# Mutating a nanobody against a probable 2-phosphosulfolactate phosphatase

The target is a probable 2-phosphosulfolactate phosphatase from bacteria.

Target sequence: MQIDVILTPSELNDINLSGRSATVIDVLRATTTMVTALDAGCRDIIPCPSVEEATRLAETLGRENVILCGERDGNKINGFDLGNSPLEFTEPVVKNKTLLMSTTNGTSVISRAKPATVLSIAGFLNAGAVAGFLTSGGSDILLICSGKLGRFSLEDMLCAGLLAGLVWEANPAAILTDGARMAVSLYKKEGKSLLKAFKQSQHGEYLVSLGYLEDLKYASQLDISRTVPVFKDGRIMKS

Starting nanobody, numbered sequentially along its chain: DVQLQASGGGSVQAGGSLRLSCVASQNVDDFLFMGWYRQVPGSQRERVALILFDLIQYAGSVEGRFTISRDNAKNSIYLQMNNLKPEDSAVYYCRAQDYRVYWGQGTQVTVSS

The predicted pose of the binder on its target:
Amino acid sequence: MQIDVILTPSELNDINLSGRSATVIDVLRATTTMVTALDAGCRDIIPCPSVEEATRLAETLGRENVILCGERDGNKINGFDLGNSPLEFTEPVVKNKTLLMSTTNGTSVISRAKPATVLSIAGFLNAGAVAGFLTSGGSDILLICSGKLGRFSLEDMLCAGLLAGLVWEANPAAILTDGARMAVSLYKKEGKSLLKAFKQSQHGEYLVSLGYLEDLKYASQLDISRTVPVFKDGRIMKS
Amino acid sequence: DVQLQASGGGSVQAGGSLRLSCVASQNVDDFLFMGWYRQVPGSQRERVALILFDLIQYAGSVEGRFTISRDNAKNSIYLQMNNLKPEDSAVYYCRAQDYRVYWGQGTQVTVSS
């Protein structure tokens, strides 16, 4: 078993995803929000690469049957029902609804990773469950840090380091690539206080400047969810 | 060179308690993780409890009965085992990992009916 971590989605162009179990990580906030929405009882989530596609699909599925959600530059898209703060995704709001989600990075990364044999969704909320899922699958593992605007993001690599560390613990014979080793080392150095690390990250500072400190606090919680969302046939659902 | 010294095993009746200790030759914060594993003859080692920085995990069979803890001043981790059952009988191993895997010597736990 190989465990690989890539810092940005640009590396996907040079990687054969066939036969691999891939995990998309966008801790602040897309993947954290997806886990939260599924825990709150939404039916499924359709990642949409554009606002236009999300809007068109909403009309096709019936506007009353869906929730348009997502962000551009951190803020709710004009005309959408919800933004991308995980705290907006509560049971009364999302139960039994299909979410049409468009975000700056996370939803497009999922679309680019769909050639993978299995595509799972992770944040710190469900890290232990995802690590167990990846370990039991037995395939080579690719952890995909979504980054921000084509750049490396600290919080995503911290999550990748935790996941790689947990899988490596379960399978000591696993071969870690340089990306995986660096992610594990970063988590060892910075993982003692995730909230502090998020606040010091470039994207974390940006979200705080927009008034989303509580999203950082929420996203820093470890293993409060056993849900492993999986992308299949255009939809993200509980596995 | 890392050394781990596990101790605290012994014999106890069902419902009893034991406390295992593992002393490392260096600061326990220097490892990615430390944990307790157990092995019954003829079986593979199974994870009992794990500390990875802030994350603590237990095997489902021991959750609520066992507690892992850390004392950085003594370079130690502990496993408090309460309400012991005969199926908890095994050799218990302390493990640490950074770039390499380190194992302590086993300590026998025997729980009689």

The structures and outcomes here are all computed predictions, and none has been tested by experiment.

## L55K

The L55K design and the starting nanobody are predicted to bind about equally: true or false? True. The mutation swaps a hydrophobic leucine in the binder's CDR2 for a positively charged lysine, but neither version can be placed reliably on the target, so there are no contacts to compare. The starting nanobody remains the template, the best design so far, on which new mutations are made.

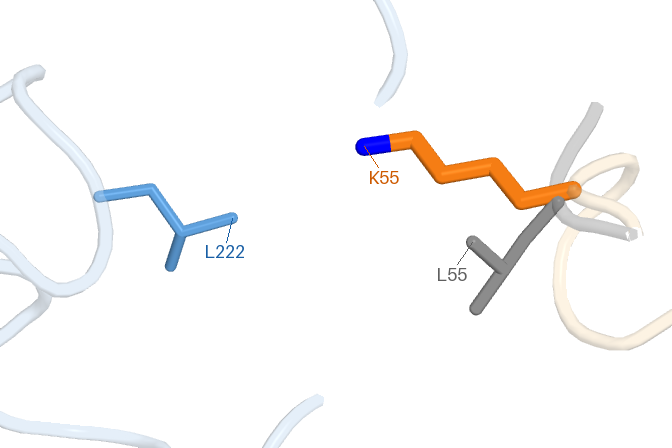
L55K near target L222, with the old binder laid onto the new pose, the old side chain gray, the new one orange and the target blue. The close-ups each come from a single predicted structure, whose polar contacts are dashed; a bond that most other predictions lack is treated as absent in the text.

## L32G

What does L32G do to predicted binding? It impairs it. Glycine removes a hydrophobic side chain from CDR1 and allows the backbone more freedom. Either could matter, but without a trustworthy pose before or after, the cause stays open. We keep L32.

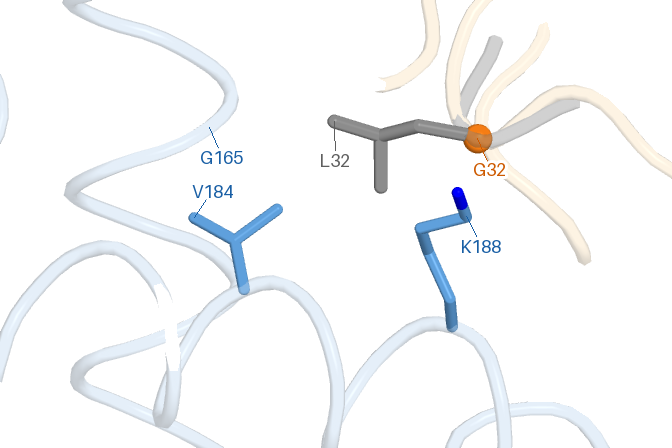
L32G, shown with target G165, V184 and K188.

## R95V

How does R95V alter recognition of the target? Modelled recognition worsens. A long, positive side chain in CDR3 becomes short and nonpolar, so perhaps its reach or charge is useful. The binder's placement is still too uncertain to say, and R95 stays.

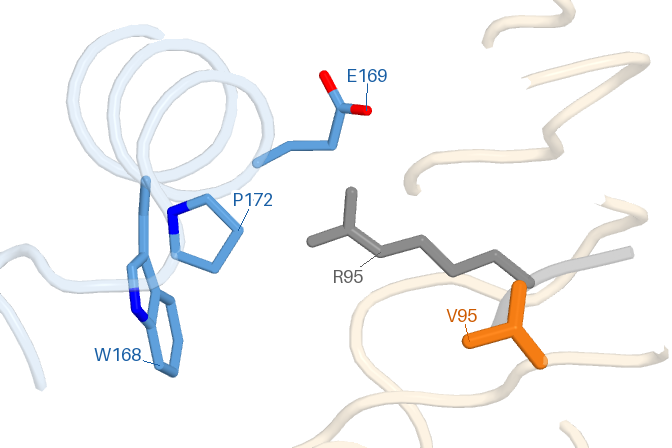
R95V, shown with target W168, E169 and P172.

## F53G

Is it true that F53G leaves predicted binding about where it was? No, this design is predicted to bind far better, and it becomes the template. The binder now takes a well-defined pose, although G53 in CDR2 only grazes target Y187 and K192. Since glycine offers so little contact itself, the gain probably comes from removing an obstructing ring or letting the loop bend into a shape that fits.

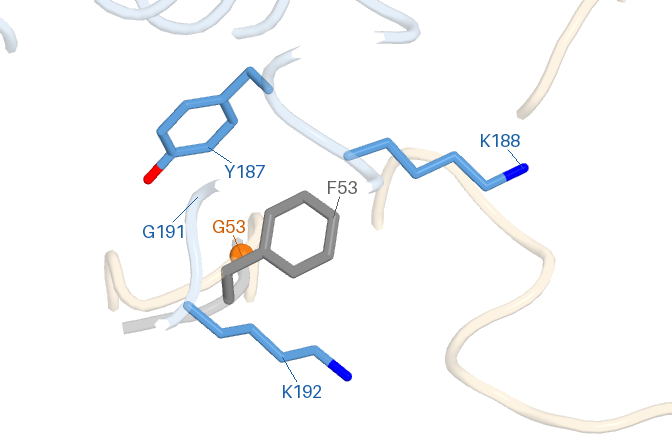
F53G beside target Y187, K188, G191 and K192.

## D29F/L50A

What about D29F and L50A together? Predicted binding falls sharply, and the pose becomes uncertain again. In the template, D29 in CDR1 forms a salt bridge with target K192, while L50 in CDR2 rests against target E169. Phenylalanine cannot pair with a charge that way, and alanine lacks leucine's reach. Either loss could be responsible, and neither mutation is kept.

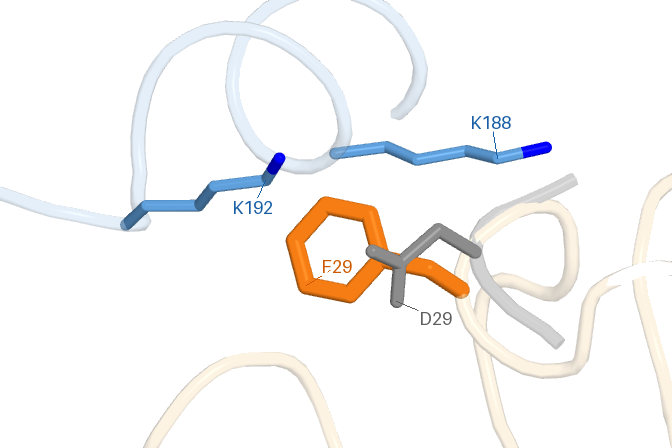
D29F beside target K188 and K192.

## F31E/R95L

How does recognition respond to F31E/R95L? It is predicted to be far worse, with no dependable pose, so the template stands. Binder F31 only brushes target K188, whereas binder R95 holds target E169 through both a salt bridge and a hydrogen bond to its backbone. A leucine side chain can supply neither. That makes R95L the likelier culprit, in keeping with R95V, though the new charge at position 31 may contribute.

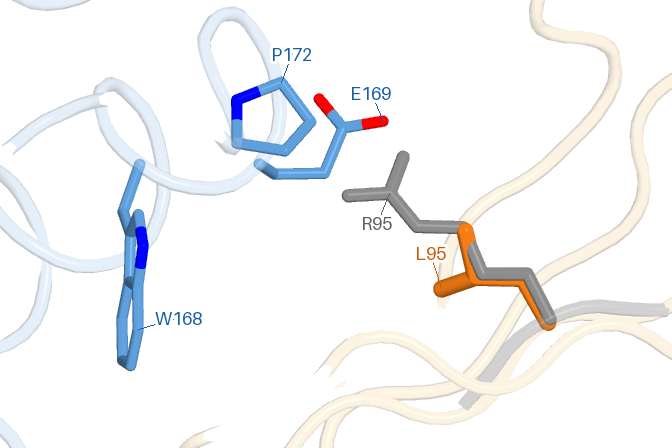
R95L, with the variant laid onto the template's pose, near target W168, E169 and P172.

## L52V

The L52V design should bind about as well as the template: true or false? False, it is predicted to bind worse, and L52 stays. This CDR2 leucine lies against G165, L166 and Y187 on the target's helices. Valine keeps the backbone hydrogen bond to Y187 and packs against L162 and Y187, but loses G165 and L166. Its shorter, branched side chain seems to fill this patch less well.

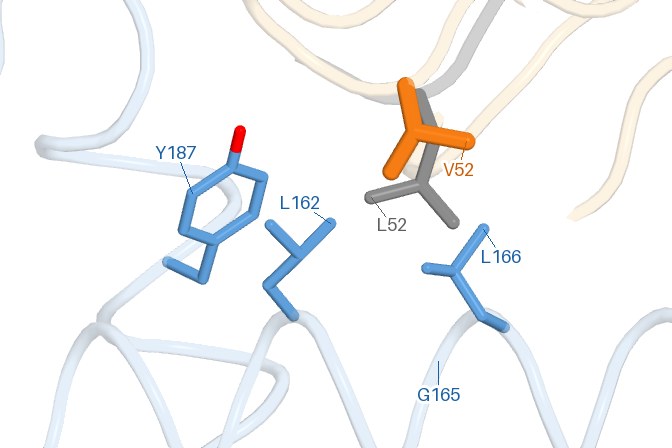
L52V among target L162, G165, L166 and Y187.

## L55Y

What does L55Y do for binding? It improves it in the prediction, and this design becomes the template. Binder L55 sits against target L162, L166, L222 and D223. Tyrosine keeps those neighbors and adds a hydrogen bond to D223, although binder L52 loses its backbone hydrogen bond to Y187. The gain could come from the broad ring covering the target's leucines or from the new bond, and this design alone cannot separate them.

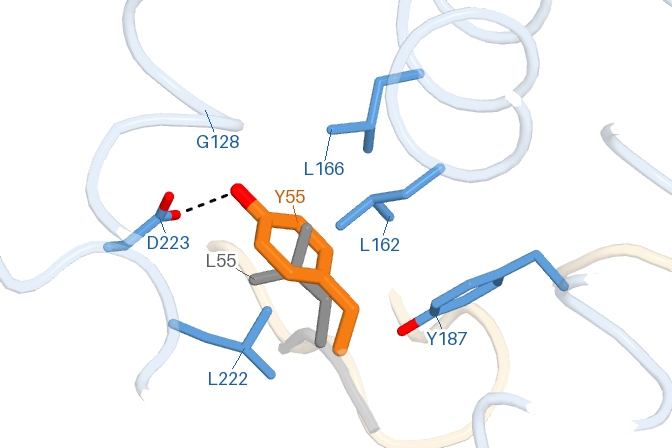
L55Y among target L162, L166, L222 and D223.

## Y55F

How does Y55F, which removes just the hydroxyl, alter recognition? Predicted recognition is about the same, so the template keeps Y55. Phenylalanine gives up the hydrogen bond to target D223, retains the packing and also touches G128. Elsewhere, the backbones of binder L52 and D54 gain hydrogen bonds to target Y187 and G191, respectively, while binder R70 nears the like-charged target K192. The ring appears to matter more than the hydroxyl, though the backbone bonds may be compensating.

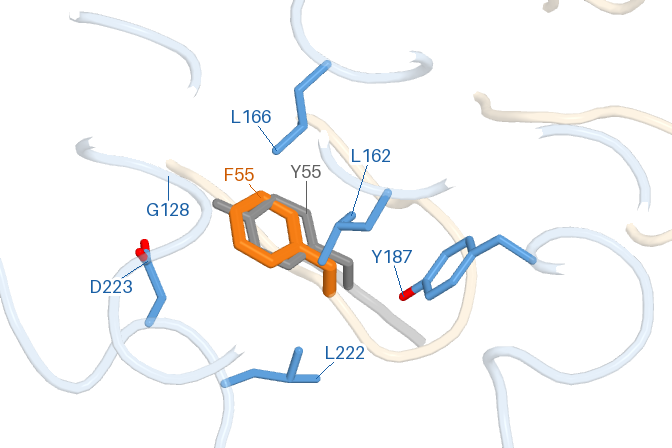
Y55F among target G128, L162, L166, L222 and D223.

## L52M/Y99E

Suppose we claim that L52M/Y99E and the template bind about equally. Does the prediction agree? No, it favors the new design by a large margin, and both mutations enter the template.

Methionine 52 keeps leucine's contacts with target G165, L166 and Y187, leaves L162 and recovers the backbone hydrogen bond to Y187. In CDR3, Y99 lies against target W168 and R181, and glutamate trades that packing for a salt bridge with R181. Binder D54 also gains a backbone hydrogen bond with target G191, and binder R70 settles against K192 despite their shared charge. A flexible methionine may seat CDR2 better, and an acid suits an arginine, but neither mutation can be credited alone.

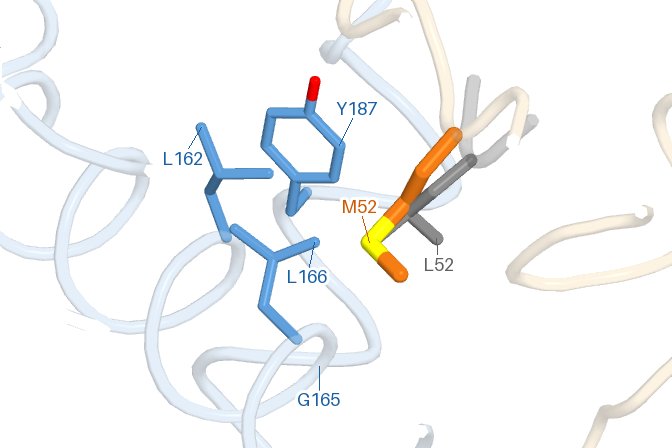
L52M among target L162, G165, L166 and Y187.

## F31Y

And the effect of F31Y on binding? Essentially none is predicted, and F31 stays. Either ring at this CDR1 position only skims target K188, which probably leaves the hydroxyl little to do. The salt bridge between binder E99 and target R181 disappears without an evident penalty, a reason not to treat that bridge as essential.

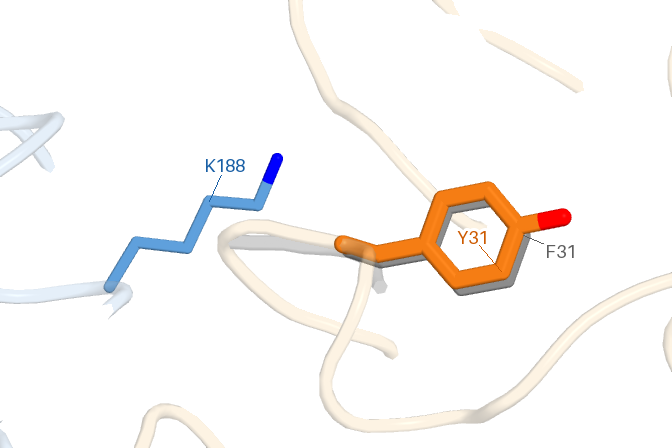
F31Y beside target K188.

## Y55T

How does Y55T change the way the binder recognizes its target? Computed recognition becomes far worse, and Y55 stays. Threonine still touches target L162 but loses L166, L222 and D223. It forms a hydrogen bond to Y187, while binder Q57 gains one to target D223 and binder E63 forms a salt bridge with target R226. These polar contacts apparently cannot replace a ring covering the hydrophobic patch.

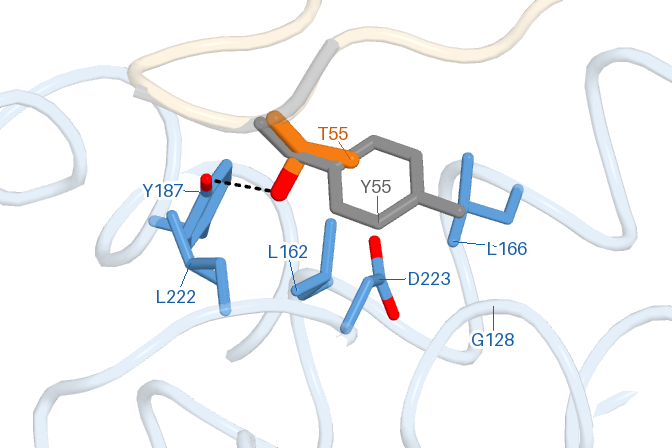
Y55T with target L162, L166, Y187, L222 and D223.

## G53P

The G53P design and the template are expected to bind about equally: true or false? False, predicted binding is weaker, and G53 stays. Proline presses against target Y187, K188, G191 and K192, a stretch that glycine hardly touches. However, binder M52 and D54 lose their backbone hydrogen bonds to Y187 and G191, and easing the charge clash between binder R70 and K192 does not make up the difference. Taken with F53G, this suggests that the loop needs room and flexibility here.

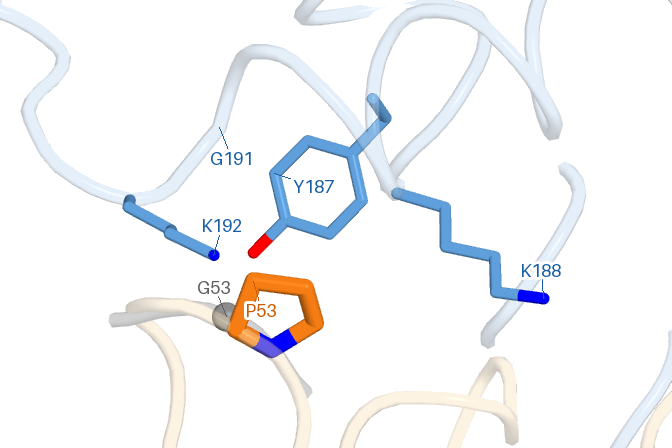
G53P beside target Y187, K188, G191 and K192.

## Y55W/V101I

What does Y55W/V101I do to binding? It is predicted to impair it, so neither mutation is kept. Tryptophan has the same packing partners as tyrosine and also hydrogen-bonds to target D223. In CDR3, isoleucine 101 turns a glancing contact with target P172 into a fuller one. These contacts do not explain the loss. The larger ring may fit awkwardly, but its effect cannot be separated from that of V101I.

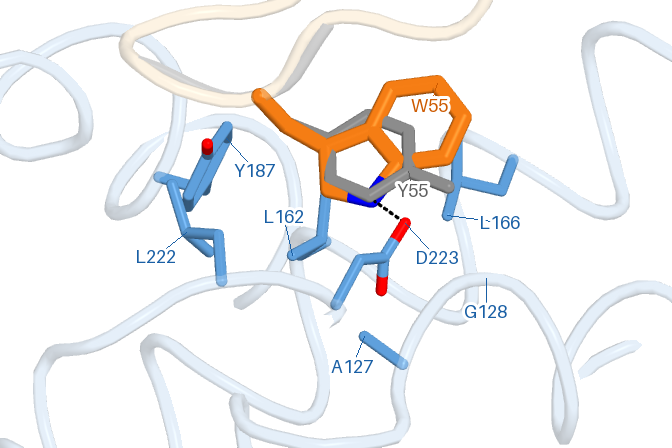
Y55W among target L162, L166, L222 and D223.

## Y55R

How does recognition fare with Y55R? It is predicted to deteriorate greatly, and the template is unchanged. Like tyrosine, arginine reaches target L162, L166, L222 and D223, and it replaces the hydrogen bond to D223 with a salt bridge. A plausible reading is that burying a charge among leucines, and giving up the aromatic ring, costs more than the ion pair returns.

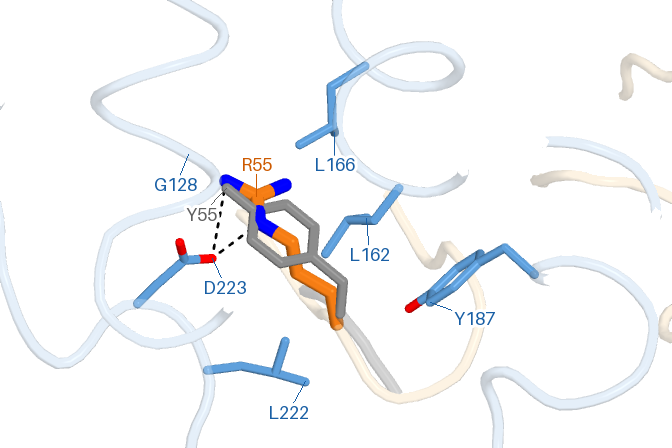
Y55R among target L162, L166, L222 and D223.

## D54T

Is it true that the D54T design should bind about as well as the template? Yes, the two are predicted to be about equal, and D54 stays. Both CDR2 residues lie against target K192 and make a backbone-to-backbone hydrogen bond with G191. Threonine adds another bond to the G191 backbone, and binder R70 no longer meets K192. The shared backbone contact seems more important here than the negative charge.

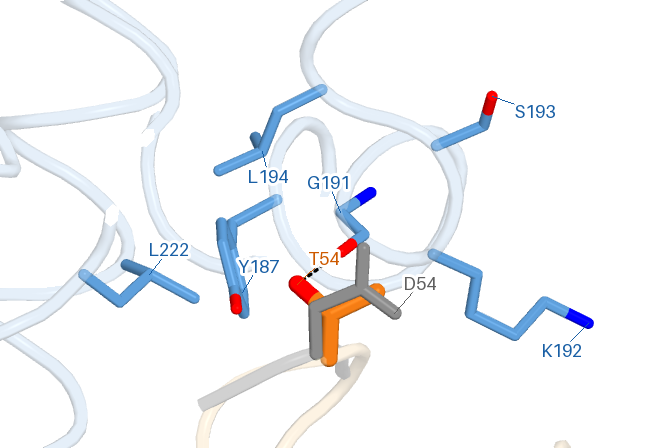
D54T beside target Y187, G191 and K192.

## L52M/F53G/L55Y/Y99E

Which design comes out best overall? It is the one carrying L52M/F53G/L55Y/Y99E, which has a confidently modelled interface and is predicted to bind far better than the starting nanobody.

Final sequence: DVQLQASGGGSVQAGGSLRLSCVASQNVDDFLFMGWYRQVPGSQRERVALIMGDYIQYAGSVEGRFTISRDNAKNSIYLQMNNLKPEDSAVYYCRAQDERVYWGQGTQVTVSS

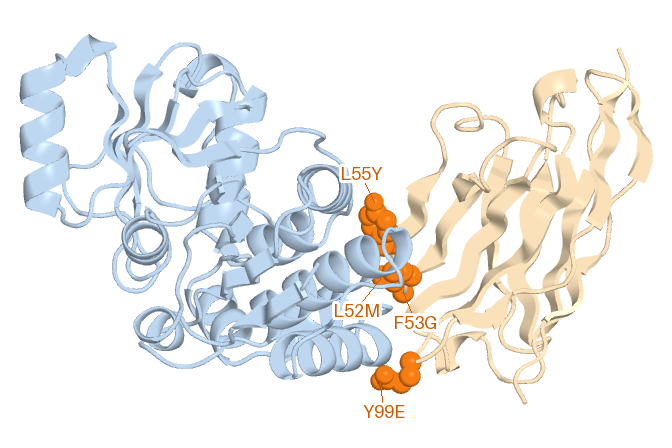
The whole final complex, with the target pale blue, the binder pale orange and the side chains that differ from the start as orange spheres.

What, then, does this target want from a binder? The predictions point most clearly to CDR2. They favor tyrosine or phenylalanine at binder position 55, covering target L162, L166 and L222, and glycine at 53, where the loop passes Y187 and G191. At 52 they favor a hydrophobic side chain long enough to reach target G165 and L166, such as leucine or methionine.

Around that core, the favored design pairs opposite charges. Binder R95 holds target E169, joined by a salt bridge from framework R47, a hydrogen bond from Y37 and packing from F33 and L50. Binder D29 meets target K192, and binder E99 meets target R181, although the benefit of E99 is seen only together with M52. Binder L32 adds packing against target W168, V184 and K188.

The predictions argue against threonine or arginine at 55, phenylalanine or proline at 53, valine at 52, glycine at 32 and a nonpolar replacement for R95. D29F/L50A and Y55W/V101I are disfavored as pairs. An extra hydrogen bond or salt bridge is not expected to make up for a poor fit against the target's leucines.